The target, a DUF4258 domain-containing protein from Thermoproteota, offers a binder a chemically mixed surface. Proline-rich loops lie beside strands bearing hydrophobic, acidic and basic side chains, so a nanobody must bury the nonpolar patches without stranding the charges around them.

Target sequence: MSVEKCISKPGAVTVSLVEGYIQVNNNTPCHLHVKALEVEHTITTLVYEPGSIEPTKSAKRHIRERINVDAVIPPGDRLRIYFGPHENVDRVVVIVGDEYGREYRIVTPIVRFEEEEKGKE

Starting nanobody: QVQLQESGGGLVQPGGSLRLSCIASGRTFSIFSVGWFRQVPGKERTFVSGINLEKRRKYYVNSVKGRFTISRDRAKNTVYLQMNSLKPEDTAVYYCAATDAETYDYYWGQGTQVTVSS

Here is the predicted structure of the unmutated complex.
């Protein structure tokens, strides 16, 4: 079974943001080798005029960061990676590798997860 | 093979509720997960909510959090999507999909139309 088949459907891999962690959820029946995350987020920076100790304006900067992971997520399981207290994560791309060294970029939905209540099924 | 049949779609006013059903039949013992997706004309199908049956975990996109609840009835091989506080933005064709743990195949239903309009 190829990794490409495992990840070919929407929602195969989703991401949750949990108290400074990026949680990668493997919603496939496959073991997924996560190589890296590419995190897009927005920060606000203060802009100062030369010679001024007070900012004259603020600017939003769009930042793309790569976080090396190199971990395997078992089927249906999750992996938490500390990112920090950034409320403005816009997008997470999960980079998955296969046994041939190829990488696949998965633009993930950001989701909230819950445990299913026992006994309700 | 697994066959999926959606039902429960319809026309409803904003603030209303609908419950969608996804009934699975055929070789269902190896289904790993079931998900709900929606599609607006001219756009690609997007994830709404999912349930991993073995790990007992539910997932929701933020736009439906607190309004939609995914659940299942194992005896009936049925997964539900309870949709409350519906908004015009929820108007779409809703599809369920199942993932087979043994073959890794995805099986899709035919879709059911949900229309939220006054």
């Amino acid at each position: 079974m190829s990794v490409e088949k495992c990840i070919s459907k929407p929602g195969a891999v989703t991401v949750s943001l949990v108290e400074g962690y990026i949680q990668v959820n493997n919603n496939t029946p496959c073991h997924l080798h996560v190589k890296a995350l590419e995190v897009e987020h927005t920060i606000t920076t203060l802009v100062y005029e030369p010679g001024s100790i007070e900012p004259t304006k603020s600017a939003k900067r769009h930042i793309r960061e790569r976080i090396n992971v190199d971990a395997v997520i078992p089927p249906g399981d999750r992996l938490r990676i500390y990112f920090g207290p950034h409320e403005n994560v816009d997008r997470v791309v999960v980079i998955v590798g296969d046994e041939y060294g190829r990488e696949y970029r998965i633009v993930t939905p950001i989701v909230r997860f819950e445990e299913e209540e026992k006994g309700k099924e | 093979q697994v066959q999926l049949q959606e039902s429960g779609g319809g026309l409803v006013q904003p603030g209303g509720s609908l419950r969608l059903s996804c009934i699975a039949s055929g070789r269902t013992f190896s289904i790993f997960s079931v998900g709900w997706f929606r599609q607006v004309p001219g756009k690609e199908r997007t994830f709404v909510s999912g349930i991993n049956l073995e790990k007992r975990r539910k997932y929701y996109v933020n736009s439906v959090k607190g309004r939609f609840t995914i659940s299942r009835d194992r005896a009936k091989n049925t997964v539900y999507l309870q949709m409350n506080s519906l908004k015009p933005e929820d108007t779409a064709v809703y599809y369920c999909a199942a993932t087979d743990a043994e073959t890794y195949d995805y099986y899709w239903g035919q879709g059911t139309q949900v229309t939220v309009s006054s």

The structures here are modeled, and every effect on binding is a prediction drawn from them. Residues are numbered sequentially along each chain, not by an antibody scheme.

At the outset, the binder's CDR1 covers target loops around Pro29 and Pro75, and CDR3 lies near the target's N-terminus. CDR2 and the adjoining framework form backbone hydrogen bonds with target Arg112, Glu114 and Glu116. Each variant is compared with the working design, the best one so far.

The Arg57Asn/Tyr104Thr/Tyr106Arg variant's predicted affinity for the target falls sharply. In the starting binder, Arg57 of CDR2 forms salt bridges with target Asp77 and Glu115, while in CDR3, Tyr104 rests against target Met1, Cys6, Pro29 and Cys30, and Tyr106 against Lys9. The variant finds no reliable binding position, and the loss cannot be assigned to any one swap.

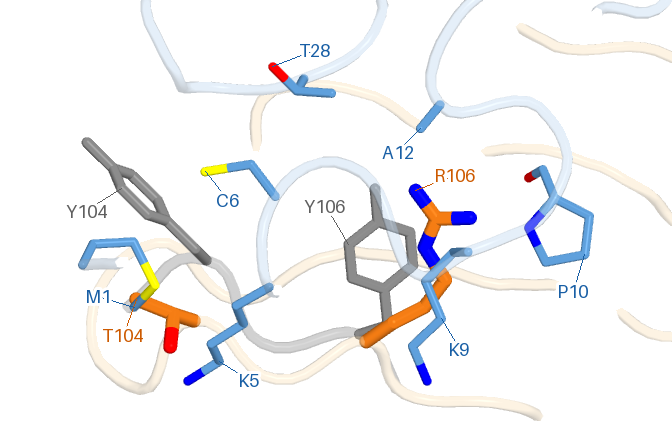
Tyr104Thr and Tyr106Arg, laid onto the earlier design's pose near target Met1, Cys6 and Lys9, with old side chains gray, new ones orange and target residues blue. The close-ups each come from a single predicted structure, whose polar contacts are dashed; only those that persist from model to model count as bonds in the text.

With Phe32Arg/Ser33Thr/Tyr106Trp in place, the binder is predicted to fall far short of the working design. Its CDR1 Phe32 had nestled among target Asn27, Thr28, Pro29, Pro75 and Gly76, with Ser33 just grazing Asn27. Putting a charge where that ring sat could be costly, but the variant's placement is uncertain and the other swaps may share the blame.

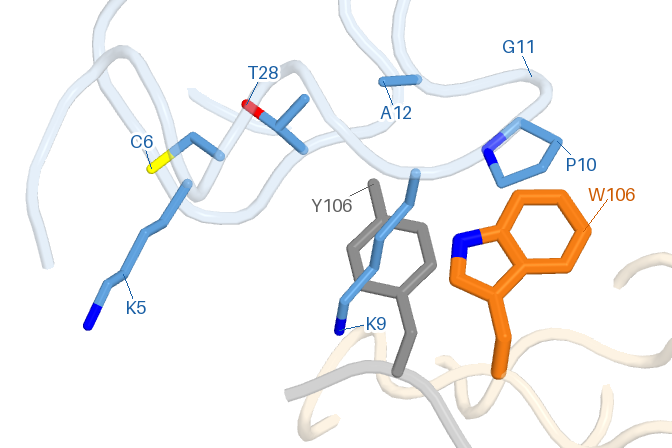
Tyr106Trp near target Lys9 and Pro10.

The binder carrying Ser33Phe/Asn52Leu is expected to outperform the working design. Two small polar residues that hardly reached the target give way to hydrophobic ones: Phe33 in CDR1 meets target Asn27, and Leu52 in CDR2 meets Asn27 and Gly76. Elsewhere, binder Tyr106 and Trp108 gain contact with target Pro10, and Lys58 replaces Arg72 as the salt-bridge partner of target Glu116. The pair probably fills spare room at the interface, and both swaps are carried forward.

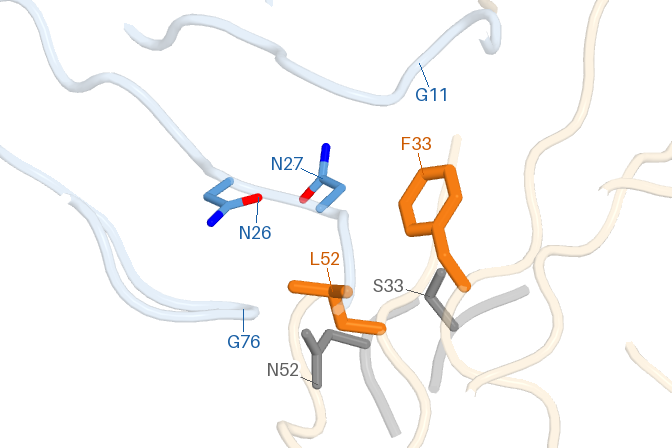
Asn52Leu and Ser33Phe beside target Asn27 and Gly76.

Against the target, the Ala101Phe variant performs worse than the working design in the prediction. This CDR3 position only skims target Pro29, whether it holds a methyl group or a ring. Meanwhile, binder Thr103 loses its backbone hydrogen bond to target Lys5, and Tyr104 loses touch with the same lysine. The added bulk appears to disturb the loop without gaining useful contact.

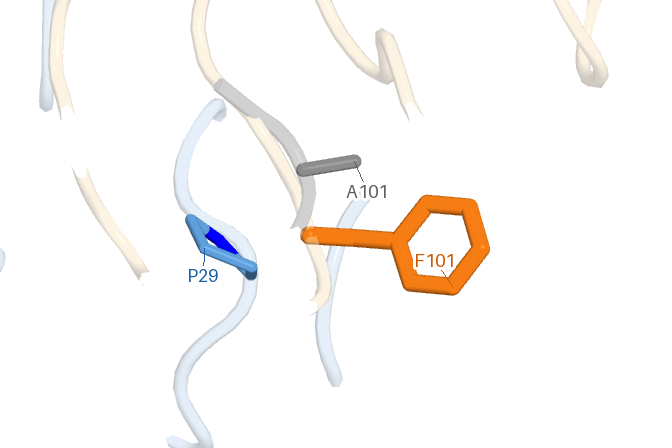
Ala101Phe near target Pro29.

With Tyr59Val, the modeled complex seems more loosely bound. The CDR2 tyrosine spans target Asn25, Val111 and Phe113, whereas valine keeps the hydrophobic partners but cannot reach Asn25. The binder's contacts with target Pro10 through Tyr106 and Trp108 also disappear. This position seems to need reach as well as nonpolar character.

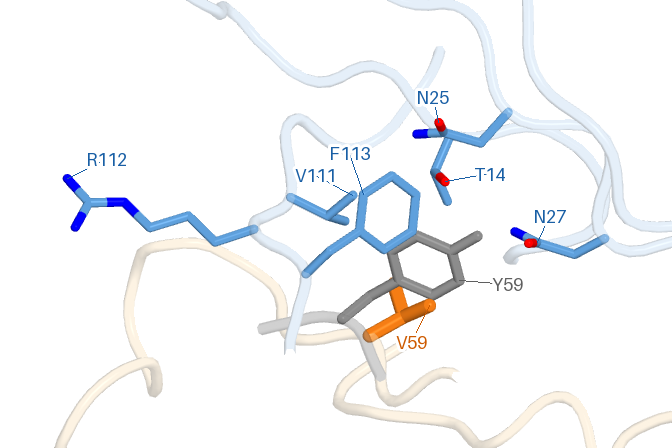
Tyr59Val among target Asn25, Val111 and Phe113.

The Leu53Phe variant's computed affinity rises. Neither side chain at this CDR2 position stays in contact with the target, and nearby binder Lys55 actually loses its contact with target Gly76. The contacts do not explain the gain, though an effect on loop shape is possible. Phe53 joins the working design.

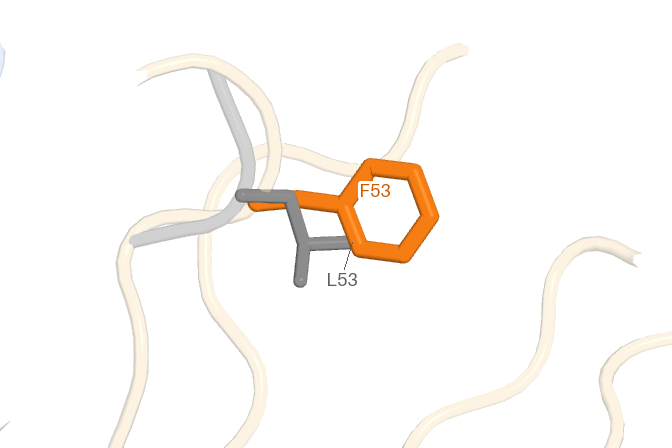
Leu53Phe, with no target residue close enough to be drawn.

With Lys58Pro in place, the binder is predicted to underperform the working design. Lys58 in CDR2 pairs its backbone with target Glu114 and its charge with Glu116. Proline has neither a backbone NH nor a charge, and both interactions vanish, along with the salt bridge from binder Arg57 to target Glu115. Its rigid ring probably suits this strand pairing poorly.

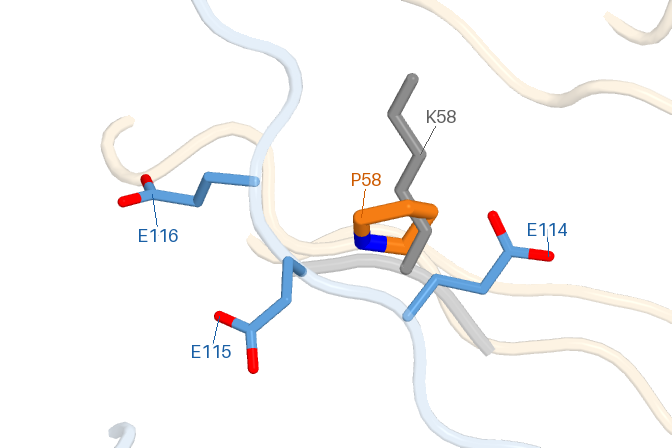
Lys58Pro beside target Glu114, Glu115 and Glu116.

The binder carrying Phe29Ser/Phe33Arg/Thr99Ser is expected to bind far more weakly than the working design. Its Phe33 had touched target Asn27 and its Thr99 target Pro29, while Phe29 had no lasting target contact and may instead support CDR1. All three swaps reduce nonpolar character, but no dependable pose emerges and their effects cannot be separated.

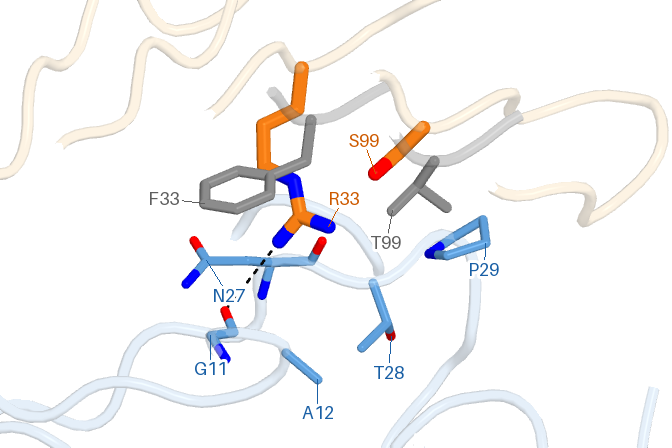
Phe33Arg and Thr99Ser near target Asn27 and Pro29.

Against the target, the Thr99Val variant is predicted to do worse than the working design. Valine is nearly the same shape as threonine and preserves this CDR3 position's contact with target Pro29, while binder Arg56 gains contact with target Glu116. The threonine hydroxyl may matter within the binder, but the interface contacts leave the loss unexplained.

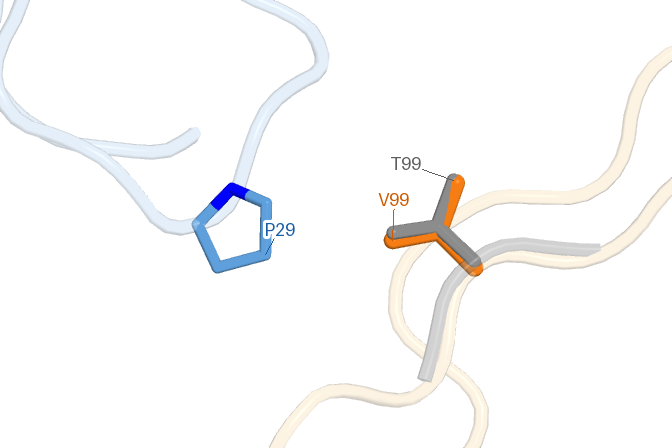
Thr99Val against target Pro29.

With Leu52Thr, the modeled complex seems much more loosely bound. Binder Leu52 lies against target Asn27 and Gly76, whereas the shorter, more polar threonine scarcely reaches Asn27. A hydrogen bond from binder Tyr104 to the backbone of target Pro29 is also lost. This single swap suggests that leucine's nonpolar bulk matters here.

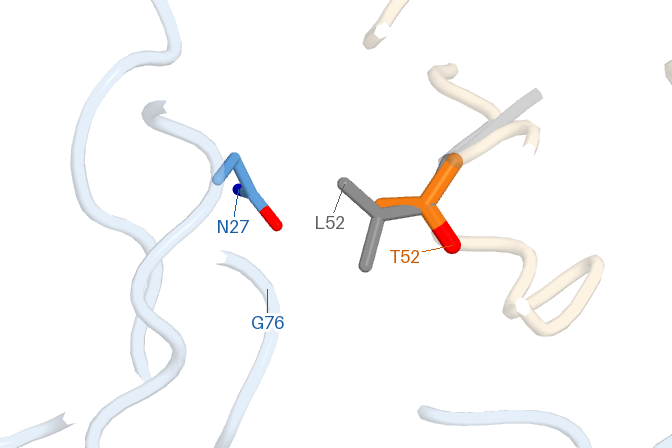
Leu52Thr beside target Asn27 and Gly76.

The Phe32His variant's predicted affinity drops steeply. The binder's histidine forms hydrogen bonds to the backbone of target Asn27 and Thr28 and stays against Pro29, but gives up phenylalanine's contact with Pro75 and Gly76. New hydrogen bonds must repay the cost of shedding water, and here they apparently cannot replace a hydrophobic ring that bridges both target loops.

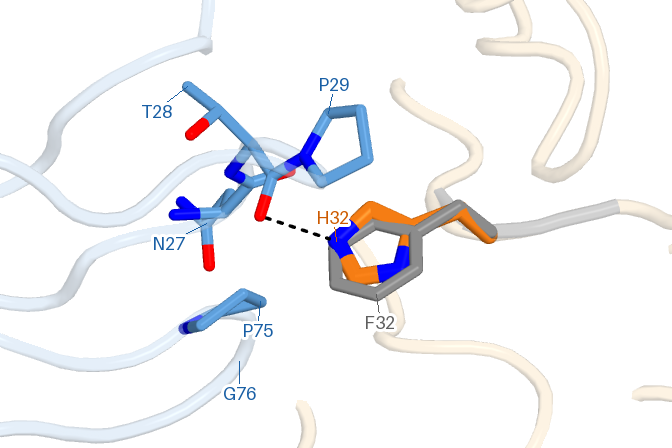
Phe32His among target Asn27, Thr28, Pro29, Pro75 and Gly76.

With Arg57Ile in place, the binder is predicted to outperform the working design. Binder Arg57 has a salt bridge with target Glu115 and a hydrogen bond to the Gly76 backbone, but also sits near the like charge of Arg78. Isoleucine gives up these polar interactions and keeps contact with target Phe113. Nonpolar contact without that repulsion may be the better bargain, although binder Lys55 now approaches target Arg78. Ile57 is carried forward.

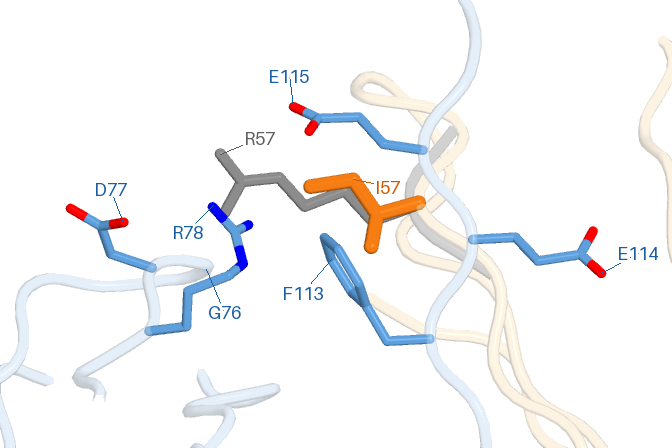
Arg57Ile near target Arg78, Phe113 and Glu115.

The binder carrying Tyr59Phe/Tyr104Gly/Tyr106Val is expected to bind better than the working design. Phe59 loses the tyrosine's hydrogen bond to target Asn27 but still lies against Asn25, Asn27, Val111 and Phe113, retaining the reach that valine lacked. In CDR3, Gly104 largely withdraws from the target patch around Met1 and Pro29, and Val106 keeps target Lys9 while releasing Pro10. These mostly lost contacts do not account for the gain, and no single swap can take credit. All three enter the working design.

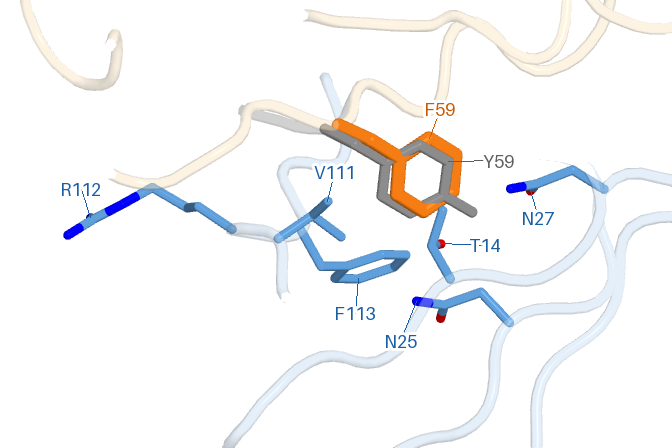
Tyr59Phe among target Asn25, Asn27, Val111 and Phe113.

Against the target, the Arg56Tyr variant performs on par with the working design in the prediction. The CDR2 arginine's hydrogen bond to the backbone of target Lys120 is exchanged for tyrosine contact with Glu116. Either interaction seems to serve beside the target's charged tail, and the working design keeps Arg56.

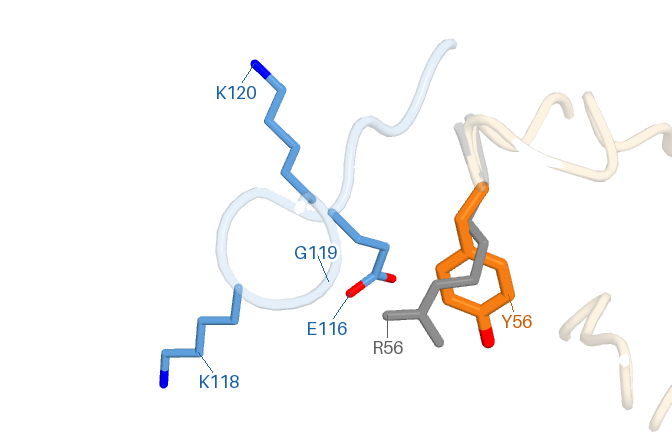
Arg56Tyr near target Glu116 and Lys120.

With Phe32Arg/Ile57Leu/Thr99Gln, the modeled complex seems far more loosely bound. The swaps alter the binder's ring between target Pro29 and Pro75, its isoleucine against Phe113 and Glu115, and its threonine against Pro29. No trustworthy pose results. Losing Phe32 is a plausible cause, given the histidine variant, but is not isolated here.

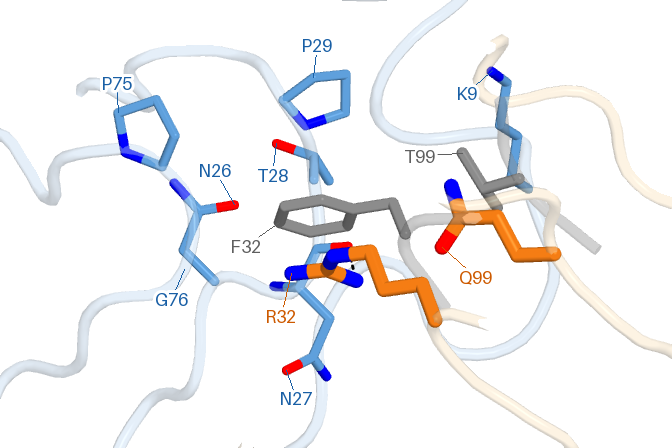
Phe32Arg and Thr99Gln near target Asn27, Pro29 and Pro75.

The Phe33Trp/Asp105Arg variant's computed affinity decreases greatly. Binder Trp33 keeps contact with target Asn27 and adds Gly11. In CDR3, however, Arg105 forfeits aspartate's salt bridge with target Lys5 and only brushes Met1, and the backbone hydrogen bond from binder Thr103 to Lys5 goes too. Reversing the charge beside a lysine is a likely cause, though the larger ring may contribute.

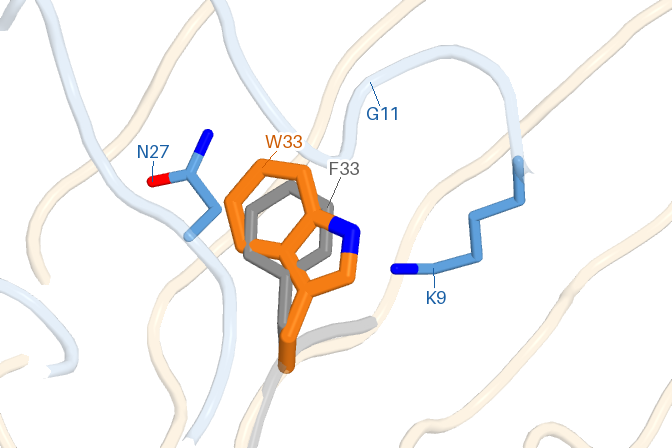
Phe33Trp near target Gly11 and Asn27.

The best design overall carries Ser33Phe/Asn52Leu/Leu53Phe/Arg57Ile/Tyr59Phe/Tyr104Gly/Tyr106Val. It is predicted to bind far better than the starting nanobody, with a confidently modeled interface.

Its sequence: QVQLQESGGGLVQPGGSLRLSCIASGRTFSIFFVGWFRQVPGKERTFVSGILFEKRIKFYVNSVKGRFTISRDRAKNTVYLQMNSLKPEDTAVYYCAATDAETGDVYWGQGTQVTVSS

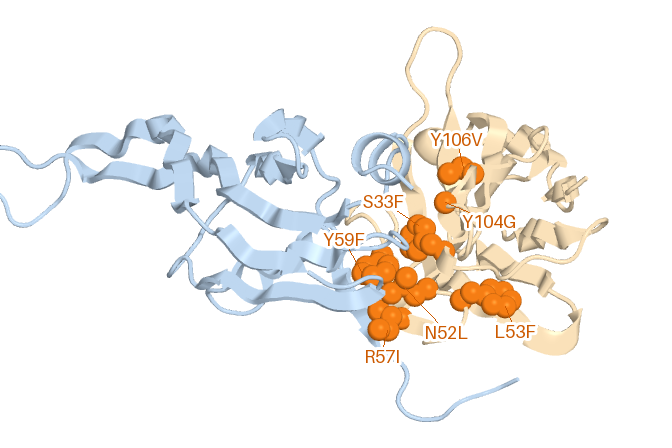
The whole final complex, with the target pale blue, the binder pale orange and side chains that differ from the start shown as orange spheres.

For this target, the predictions favor hydrophobic side chains over the loops and the strand beside them. Binder Phe32 bridges target Pro29 and Pro75, while Leu52, introduced together with Phe33, covers target Asn27 and Gly76. Isoleucine at binder position 57 and an aromatic ring at 59 suit the surface around target Phe113, and framework Phe37 and Phe47 cover target Pro10 and Val111 respectively. Phe53 and Thr99 are also preferred, for reasons the contacts leave open.

The favored polar interactions are specific. Binder Lys58 and Tyr60 pair their backbones with target Glu114 and Arg112, Lys58 meets the charge of Glu116, and Thr103 and Asp105 hold target Lys5. Binder position 56 accepts arginine or tyrosine, and the tyrosines at 104 and 106 are dispensable, at least alongside Phe59.

The predictions argue against polar replacements at binder positions 32 and 52, a short side chain at 59, proline at 58, a bulky ring at 101 and, less certainly, positive charges facing target Lys5 or Arg78.